User: An arginine on a helix of the target, an HTH HARE-type domain-containing protein from Eubacteriales, is met by both chains of this antibody Fv. The sequences are numbered sequentially along each chain.

Target: MSEFDQFLDIQREIAEATLKIIDKYKGEEAPKKQRTYKLNLVEDILRSAGKPLHISEIIEIAERRFNVTLERDSIVSALVKKVKVGQKFIRTAPNTFSLKKGDGHD

Starting antibody: VH: QVQLVESGGGVVQPGRSLRLSCAASGFTFSEYLMHWVRQAPGKGLEWVAVMSSDGSITDYVDSVKGRFTISRDNSKNTLYLQMNRLRAEDTAVYYCARIIFGLPGAEDEDDDDYKPVWGQGTTVTVSS VL: DIQMTQSPSSLSASVGDRVTITCRASQGISDDLGWYQQKPGKAPKRLIYAASSLASGVPSRFSGSGSGTEFTLTISSVQPEDFVTYYCLQLYSNPLTFGGGTKVEIK

Computed backbone of the complex, before any changes:
Amino acid sequence: MSEFDQFLDIQREIAEATLKIIDKYKGEEAPKKQRTYKLNLVEDILRSAGKPLHISEIIEIAERRFNVTLERDSIVSALVKKVKVGQKFIRTAPNTFSLKKGDGHD
Amino acid sequence: QVQLVESGGGVVQPGRSLRLSCAASGFTFSEYLMHWVRQAPGKGLEWVAVMSSDGSITDYVDSVKGRFTISRDNSKNTLYLQMNRLRAEDTAVYYCARIIFGLPGAEDEDDDDYKPVWGQGTTVTVSS
Amino acid sequence: DIQMTQSPSSLSASVGDRVTITCRASQGISDDLGWYQQKPGKAPKRLIYAASSLASGVPSRFSGSGSGTEFTLTISSVQPEDFVTYYCLQLYSNPLTFGGGTKVEIK
């Protein structure tokens, strides 16, 4: 195999990787859709609990009862964002969350 | 006032299909996990399926996997169970249920939003 | 899957008797256990949640105890309306599983 043939093989691999990255940014919605269903599951867990839960408890329940893996930093970031805008959740202590009673508008 | 009403049961031959419906009223259906539970004649209760509040998560008892499909339409406050390739052992009363698991120290148990709710059941009979 | 072994399958009692029903889980389920009552032709009604917490509107003659793998429902003084069937339910993991049931019959 010539040095030029090896060069062309490498350039093809780079071009294919570049196209894959472009496709990822052009029209993908998967990360948003996944985060939405996982936040809905956290809401289901908190509603069933009826009390504040630490994020570690929420993650354990999601795995044990629903076979869903929640990545801690991702789910905490999403919860904090909702708390900041006053939607659905409140933070009652460090890394501890509950639902707003009546969606927090009492 | 909180109510679940099942429908769609009947008598069918083995290998046929039925679709059960469960109409919910008196609560915000779209916020709750929903379950199907069945009871064969003269037998105990058997959990069948669950669906998460947004419909994204489902689970089934092994005996119905690949044959039954749970679904919901939150705009219609309705839960469904599509039952395909029915067998004689699927003969049962089918209940729609809001099951609340409650944790120790849950102070909202007196709130109607934290109480379990069961329908009256609908009967499915699978016979030759 | 978690098996719930409920015993006895039936028992006979007189009004005023103390009745005890047990459930054993095939693995630890913490206190994620409920007790349900079912009258003939009716849907189940929850009596006890979280192993020992009395549900709203349930008479105080009902009590639950236990954690881990061994759980007990006690009726301190059986009344005429209590001669029905009882089930435990584990809510620790899917599939959710019921005990086989206990029919309480009048002696």
């Amino acid at each position: 195999m010539s040095e030029f043939d090896q060069f062309l093989d490498i350039q093809r691999e780079i071009a294919e990787a570049t196209l894959k990255i472009i496709d990822k940014y052009k029209g993908e919605e998967a990360p948003k859709k996944q985060r939405t269903y996982k936040l809905n599951l956290v809401e289901d867990i908190l509603r069933s609990a009826g009390k504040p839960l630490h994020i570690s408890e929420i993650i354990e329940i999601a795995e044990r009862r629903f076979n869903v893996t929640l990545e801690r930093d991702s789910i905490v970031s999403a919860l904090v964002k909702k708390v900041k805008v006053g939607q659905k959740f409140i933070r009652t202590a460090p890394n501890t969350f509950s639902l707003k009673k009546g969606d927090g508008h009492d | 006032q909180v109510q679940l009403v099942e429908s769609g049961g009947g008598v069918v031959q083995p290998g046929r299909s039925l679709r059960l419906s469960c109409a919910a009223s008196g609560f915000t259906f779209s916020e709750y996990l929903m379950h199907w539970v069945r009871q064969a004649p003269g037998k105990g209760l058997e959990w069948v399926a669950v669906m998460s509040s947004d419909g994204s998560i489902t689970d089934y008892v092994d005996s119905v996997k690949g044959r039954f499909t749970i679904s919901r339409d939150n705009s219609k406050n309705t839960l469904y169970l599509q039952m395909n390739r029915l067998r004689a052992e699927d003969t049962a009363v089918y209940y729609c249920a809001r099951i609340i698991f409650g944790l120790p120290g849950a102070e909202d148990e007196d709130d109607d939003d934290y109480k379990p709710v069961w329908g009256q059941g609908t009967t499915v009979t699978v016979s030759s | 899957d978690i098996q719930m072994t409920q015993s006895p399958s039936s028992l006979s009692a007189s009004v005023g008797d103390r009745v005890t029903i047990t459930c054993r889980a095939s693995q630890g389920i913490s206190d994620d256990l409920g007790w349900y009552q079912q009258k003939p032709g009716k849907a189940p009604k929850r009596l006890i949640y979280a192993a020992s917490s009395l549900a709203s509107g349930v008479p105080s003659r009902f009590s639950g105890s236990g954690s881990g793998t061994e759980f007990t429902l006690t009726i301190s003084s059986v009344q005429p309306e209590d001669f029905v069937t009882y089930y435990c339910l584990q809510l620790y993991s899917n599939p959710l599983t019921f005990g086989g049931g206990t029919k309480v019959e009048i002696k």

How does the antibody sit?

Expert: All structures and binding effects here are computed predictions, not measurements. That arginine, target Arg65, lies against heavy-chain Phe101 and forms a salt bridge with light-chain Asp32. Heavy-chain CDR-H1 and CDR-H2 cover the target helix carrying Tyr37, Asp44 and Arg47, while CDR-H3 follows it into the loop at Gly50 and Lys51.

User: What happens with asparagine in place of heavy-chain Phe101, tyrosine in place of heavy-chain Asp108, methionine in place of light-chain Leu91 and aspartate in place of light-chain Asn94?

Expert: Predicted affinity falls, so the parent sequence stays. Asn101 trades the ring's packing against target Ser48 and Arg65 for a backbone hydrogen bond with Ser48. Both light-chain positions lose hydrogen bonds to Arg65, although Asp94 forms a salt bridge with it. Tyr108 reaches target Lys101, but the pose shifts, and the new contacts apparently fail to compensate.

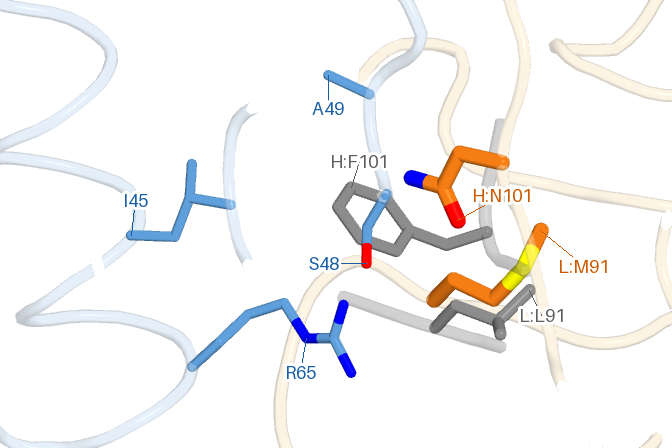
Asparagine in place of heavy-chain Phe101 and methionine in place of light-chain Leu91 near target Ser48 and Arg65, with old side chains gray, new ones orange and target residues blue. Here and below, any dashes link polar atoms that lie close in one sampled model; the description keeps to bonds found in a majority of the models.

User: And histidine in place of heavy-chain Ala106, with alanine in place of light-chain Tyr92?

Expert: This design is a poorer predicted binder and is dropped. Ala92 keeps the backbone hydrogen bond to target Arg64 but lacks a ring to lie along that long side chain. His106 finds no stable partner, and as the antibody shifts, heavy-chain Pro104 loses its bond to target Lys51. Either mutation could be responsible.

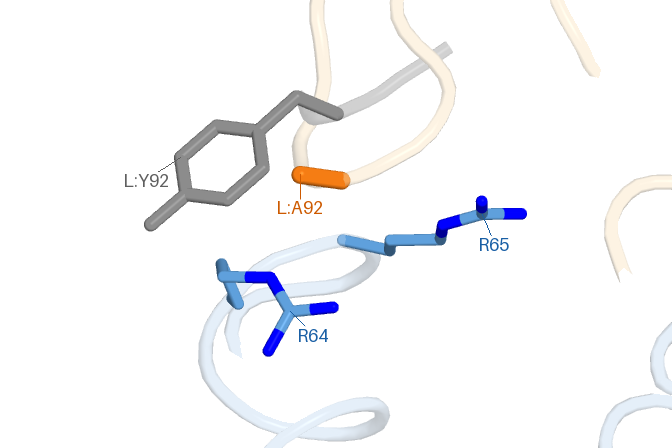
Alanine in place of light-chain Tyr92, with target Arg64 and Arg65.

User: What about isoleucine in place of heavy-chain Phe101 and phenylalanine in place of heavy-chain Tyr114?

Expert: Predicted binding is essentially unchanged, and the parent sequence is kept. Ile101 still rests against target Ser48 and Arg65, adding a backbone hydrogen bond to Ser48, and Phe114 covers target Arg47 and Gly50 as tyrosine does. Neither the ring at 101 nor the hydroxyl at 114 seems essential.

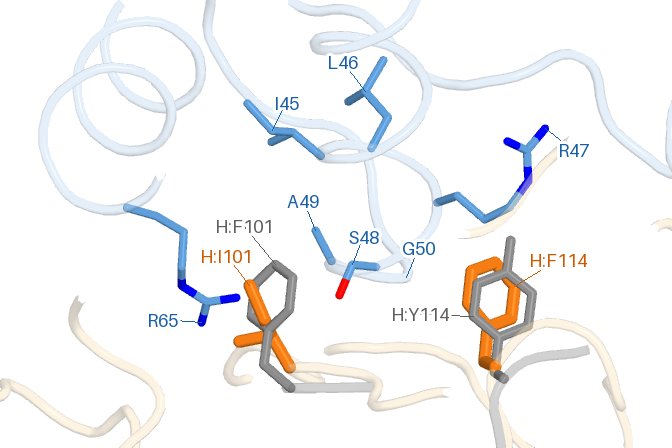
Isoleucine in place of heavy-chain Phe101 and phenylalanine in place of heavy-chain Tyr114, near target Arg47, Ser48, Gly50 and Arg65.

User: Suppose the heavy chain takes phenylalanine in place of Tyr32, threonine in place of Ser53 and tyrosine in place of Phe101, and the light chain phenylalanine in place of Tyr92?

Expert: By the model, it is far less likely to bind, and it is discarded. No reliable placement emerges, so the contacts cannot explain why. In the parent sequence, Tyr32 lies against target Arg47, Ser53 hydrogen-bonds to target Asp44, and the other two meet target Arg65 and Arg64. Conservative mutations are not necessarily harmless together.

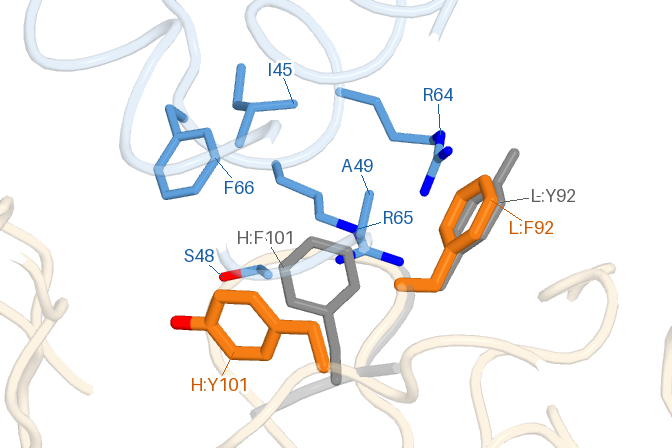
Tyrosine in place of heavy-chain Phe101 and phenylalanine in place of light-chain Tyr92, overlaid on the parent's pose near target Ser48, Arg64 and Arg65.

User: How about aspartate in place of heavy-chain Glu31 and isoleucine in place of heavy-chain Leu33?

Expert: Predicted binding is improved, making this the parent sequence. Asp31 keeps the salt bridge to target Arg47 and still sits near the like charge of target Glu43. Ile33 touches target Asp44 and Phe66, as leucine does. Heavy-chain Phe101 now reaches target Ile61, which suggests a subtly closer fit, but the contacts give no clear reason.

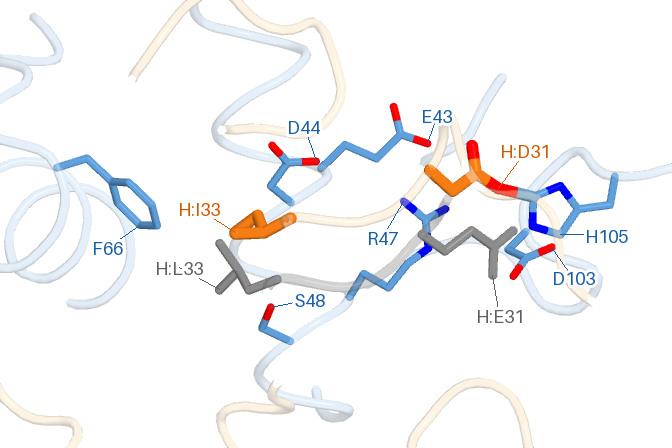
Aspartate in place of heavy-chain Glu31 and isoleucine in place of heavy-chain Leu33, with target Glu43, Asp44, Arg47 and Phe66.

User: What of leucine in place of Ile57, tyrosine in place of Gly102 and methionine in place of Ala106 in the heavy chain, plus lysine in place of light-chain Asn94?

Expert: Predicted affinity falls sharply, and none is retained. Ile57 covers a hydrophobic patch of target Tyr37, Leu41, Phe66 and Val68, and leucine lets go of Phe66. Tyr102 loses glycine's backbone bond with target Ser48. Met106 gains contact with target Ala49, while Lys94 exchanges a hydrogen bond to target Arg65 for one to Arg64. Bringing lysine beside those arginines may also be unfavorable.

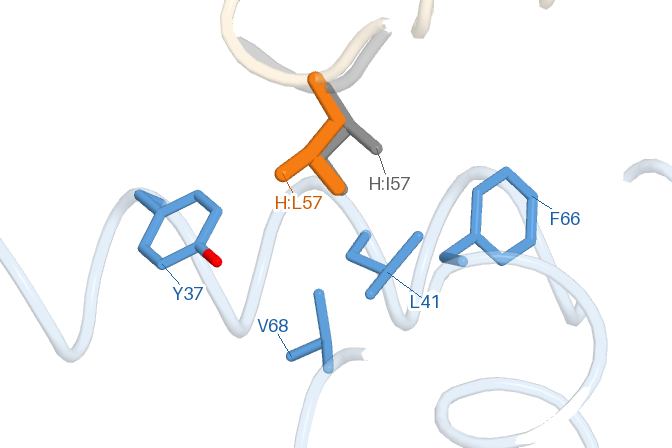
Leucine in place of heavy-chain Ile57, with the parent overlaid on the new pose, among target Tyr37, Leu41, Phe66 and Val68.

User: What does tyrosine in place of heavy-chain Ile57 do alone?

Expert: It is predicted to be damaging, so isoleucine stays. Tyrosine keeps target Phe66 but gives up Tyr37, Leu41 and Val68, and heavy-chain Phe101 leaves target Ile61. A compact branched side chain probably fits this patch better than a long, flat ring.

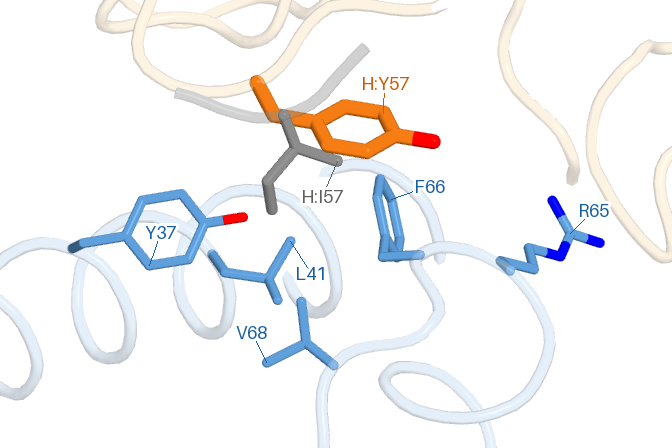
Tyrosine in place of heavy-chain Ile57, with target Tyr37, Leu41, Phe66 and Val68.

User: And glutamine in place of heavy-chain Ile100?

Expert: This is a better predicted binder and becomes the parent sequence. Isoleucine only grazes target Ser48, whereas the glutamine amide hydrogen-bonds to it. Neighboring Phe101 gains backbone bonds to Ser48 and contact with target Ile45, though heavy-chain Leu103 leaves target Leu53. A polar side chain seems to suit this polar helix end.

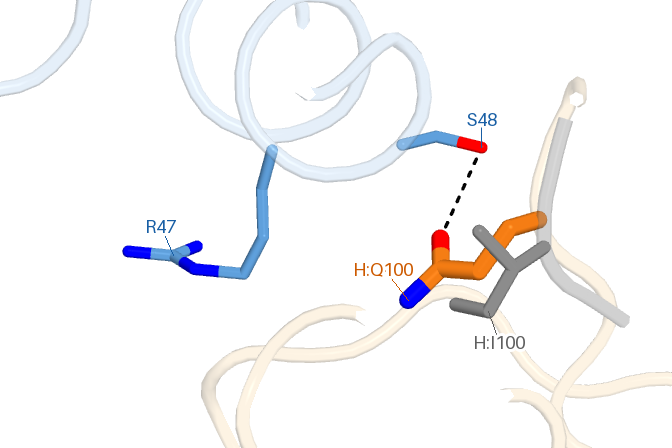
Glutamine in place of heavy-chain Ile100, beside target Arg47 and Ser48.

User: What if tyrosine in place of heavy-chain Ile57 comes with tryptophan in place of light-chain Leu91?

Expert: Predicted binding is greatly reduced, and the pair is rejected. Tyr57 again keeps only Phe66 of the target's patch, despite a new hydrogen bond to the backbone of target Arg65. Trp91 retains its backbone bond to Arg65 and adds packing, but heavy-chain Gln100 loses target Ser48. The bulky indole may disturb CDR-H3, though its effect is not isolated.

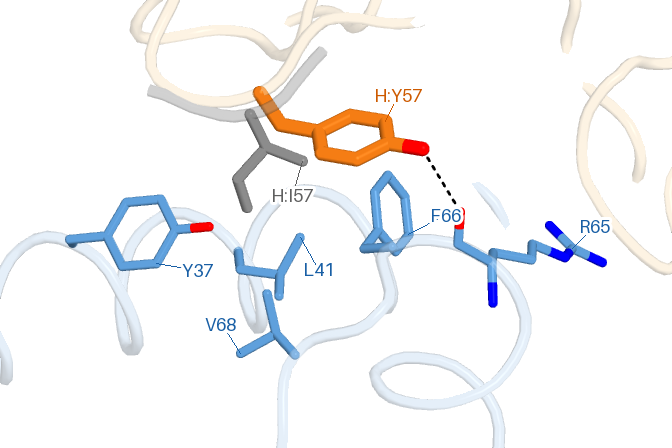
Tyrosine in place of heavy-chain Ile57, with target Tyr37, Leu41, Arg65 and Phe66.

User: How do leucine in place of heavy-chain Phe101, aspartate in place of heavy-chain Gly105, aspartate in place of light-chain Tyr92 and glutamine in place of light-chain Ser93 fare?

Expert: They make a much poorer predicted binder and are set aside. The model cannot place this design with confidence, leaving the cause open. The mutations replace Phe101, nestled among target Ile45, Ile61, Arg65 and Phe66, both light-chain residues lying against target Arg64, and a flexible glycine near target Lys51.

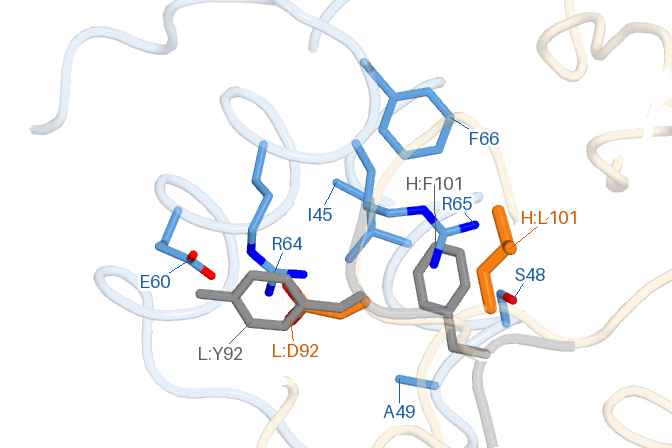
Leucine in place of heavy-chain Phe101 and aspartate in place of light-chain Tyr92, overlaid on the parent's pose near target Ile45, Arg64, Arg65 and Phe66.

User: What about asparagine in place of Tyr32, phenylalanine in place of Ile57 and tyrosine in place of Phe101 in the heavy chain, with threonine in place of light-chain Ser93?

Expert: The combination is predicted to be severely damaging, and the parent sequence stands. Asn32 hardly reaches target Arg47, and Phe57, like tyrosine, holds only target Phe66. Tyr101 keeps target Ser48 and Arg65 but loses the hydrophobic residues around them, perhaps because its hydroxyl resists burial. Thr93 gains a hydrogen bond to the backbone of target Arg64, apparently too little to offset this.

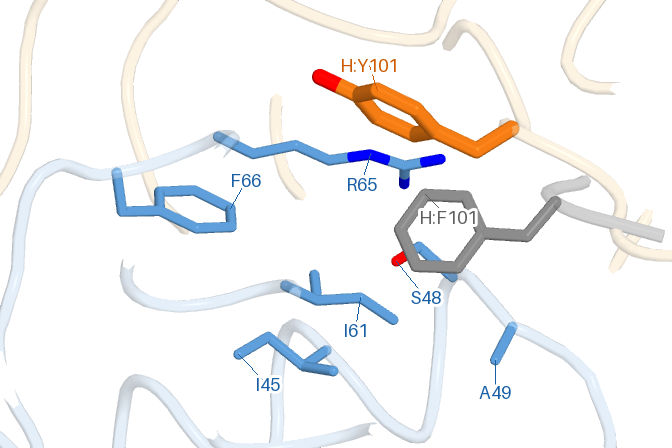
Tyrosine in place of heavy-chain Phe101, with target Ile45, Ser48, Ile61, Arg65 and Phe66.

User: And lysine in place of heavy-chain Ile33, with leucine in place of heavy-chain Ser56?

Expert: Predicted affinity drops steeply, so neither is kept. Without a trustworthy pose, any explanation is tentative. Lysine might seem a partner for target Asp44, but Ile33 also touches target Phe66, where a charge could be costly to bury. Leucine might instead crowd target Tyr37, which the small serine contacts.

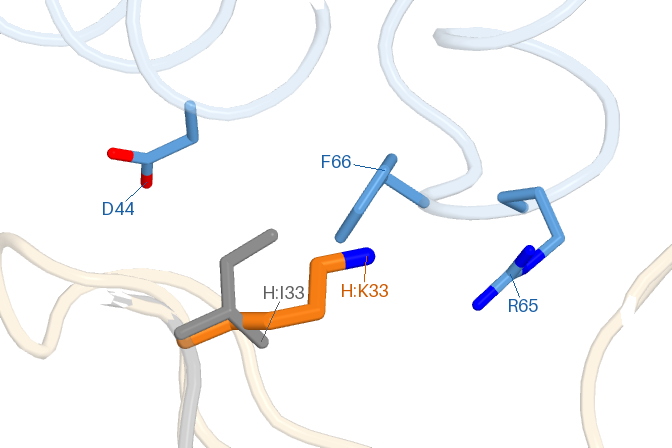
Lysine in place of heavy-chain Ile33, overlaid on the parent's pose near target Asp44 and Phe66.

User: What happens with leucine in place of heavy-chain Gly102 and asparagine in place of heavy-chain Asp108?

Expert: The design is more likely to bind, by the model, and becomes the parent sequence. Leu102 forms a backbone-to-backbone hydrogen bond with target Ser48, which glycine only skims in the parent, and heavy-chain Leu103 forms another with target Ala49. Asn108 lightly touches target Gly50, where aspartate has no lasting contact. Heavy-chain Phe101 loses target Ile61, Phe66 and a bond to Ser48, so the gain may come from how the loop's backbone settles.

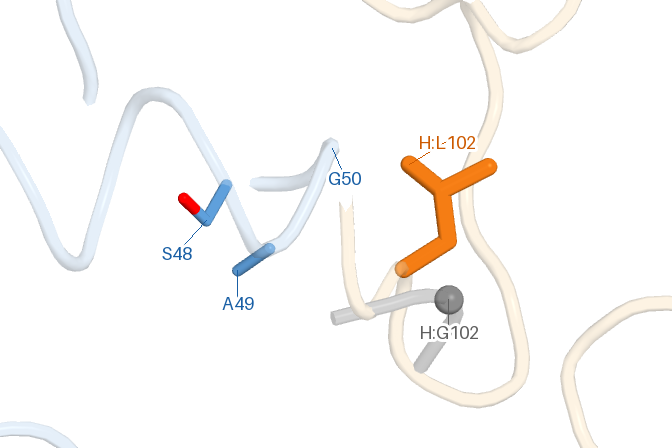
Leucine in place of heavy-chain Gly102, with the parent overlaid on the new pose, beside target Ser48, Ala49 and Gly50.

User: How about methionine in place of Phe101, lysine in place of Pro104 and aspartate in place of Glu109 in the heavy chain, with tyrosine in place of light-chain Leu91?

Expert: Predicted affinity rises, and all four enter the parent sequence. Met101 keeps target Arg65 but leaves Ser48 and Ala49. Lys104 and Tyr91 preserve backbone bonds to target Lys51 and Arg65, respectively, while position 109 stays clear of the target. Heavy-chain Asn108 now hydrogen-bonds to the backbone of target Gly50, which may help, but no single mutation can be credited.

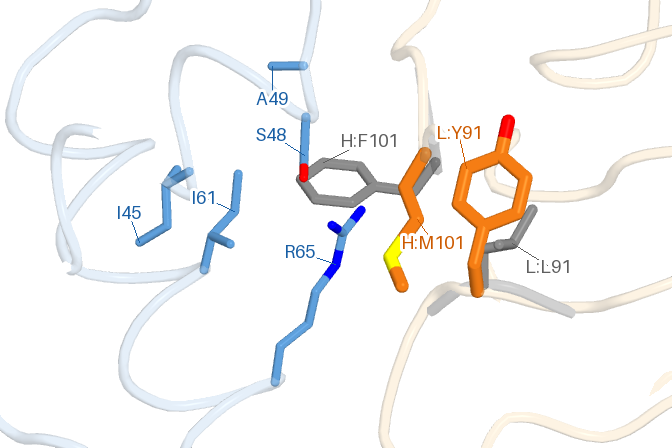
Methionine in place of heavy-chain Phe101 and tyrosine in place of light-chain Leu91, with target Ser48, Ala49 and Arg65.

User: And phenylalanine in place of heavy-chain Leu103?

Expert: It is predicted to be tolerated without a clear gain, so leucine stays. The ring keeps the packing and backbone bond with target Ala49 and swaps target Lys51 for Ile61. Meanwhile, heavy-chain Met101 loses target Arg65 and Leu102 loses its bond with target Ser48, so gains and losses seem to cancel.

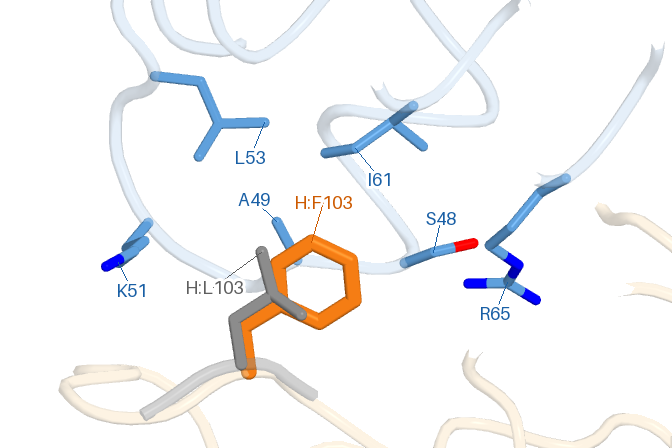
Phenylalanine in place of heavy-chain Leu103, with target Ala49, Lys51 and Ile61.

User: Which design is best overall?

Expert: The current parent sequence, a far better predicted binder than the start, with a confidently modelled interface. It carries heavy-chain Asp31, Ile33, Gln100, Met101, Leu102, Lys104, Asn108 and Asp109, plus light-chain Tyr91.

Its sequence is: VH: QVQLVESGGGVVQPGRSLRLSCAASGFTFSDYIMHWVRQAPGKGLEWVAVMSSDGSITDYVDSVKGRFTISRDNSKNTLYLQMNRLRAEDTAVYYCARIQMLLKGAENDDDDDYKPVWGQGTTVTVSS VL: DIQMTQSPSSLSASVGDRVTITCRASQGISDDLGWYQQKPGKAPKRLIYAASSLASGVPSRFSGSGSGTEFTLTISSVQPEDFVTYYCLQYYSNPLTFGGGTKVEIK

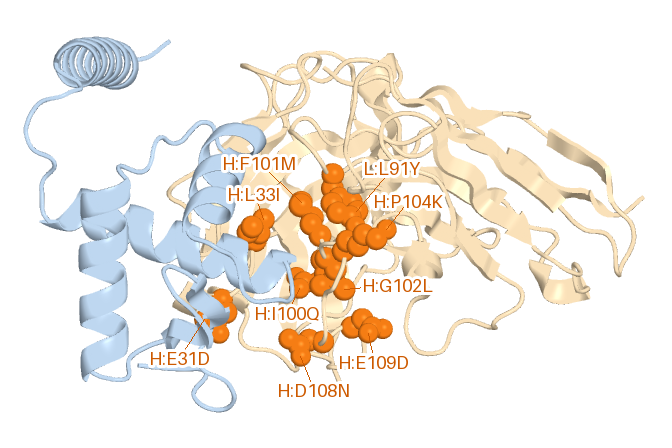
The whole final complex, with the target pale blue, the antibody pale orange and side chains that differ from the start as orange spheres.

User: What does this target want from a binder?

Expert: The predictions favor an acid at heavy-chain 31 and rings at 32 and 114 around target Arg47, with heavy-chain Ser53 and Asp54 hydrogen-bonding to target Asp44 and Asn40. Isoleucine at heavy-chain 33 and 57 suits the hydrophobic surface around target Phe66.

In CDR-H3, they favor glutamine at 100, which ends up bonded to the backbone of target Arg47, methionine, phenylalanine or isoleucine at 101 against target Arg65, and a backbone that hydrogen-bonds along target Ser48 to Lys51. Light-chain Asp32, Tyr91, Tyr92 and Asn94 hold target Arg64 and Arg65 through charge, packing and hydrogen bonds.

The clearest thing to avoid is an aromatic ring at heavy-chain 57. Lysine at heavy-chain 33, tyrosine at heavy-chain 101 and replacing light-chain Tyr92 or Asn94 also look unfavorable, though each appears only alongside other mutations.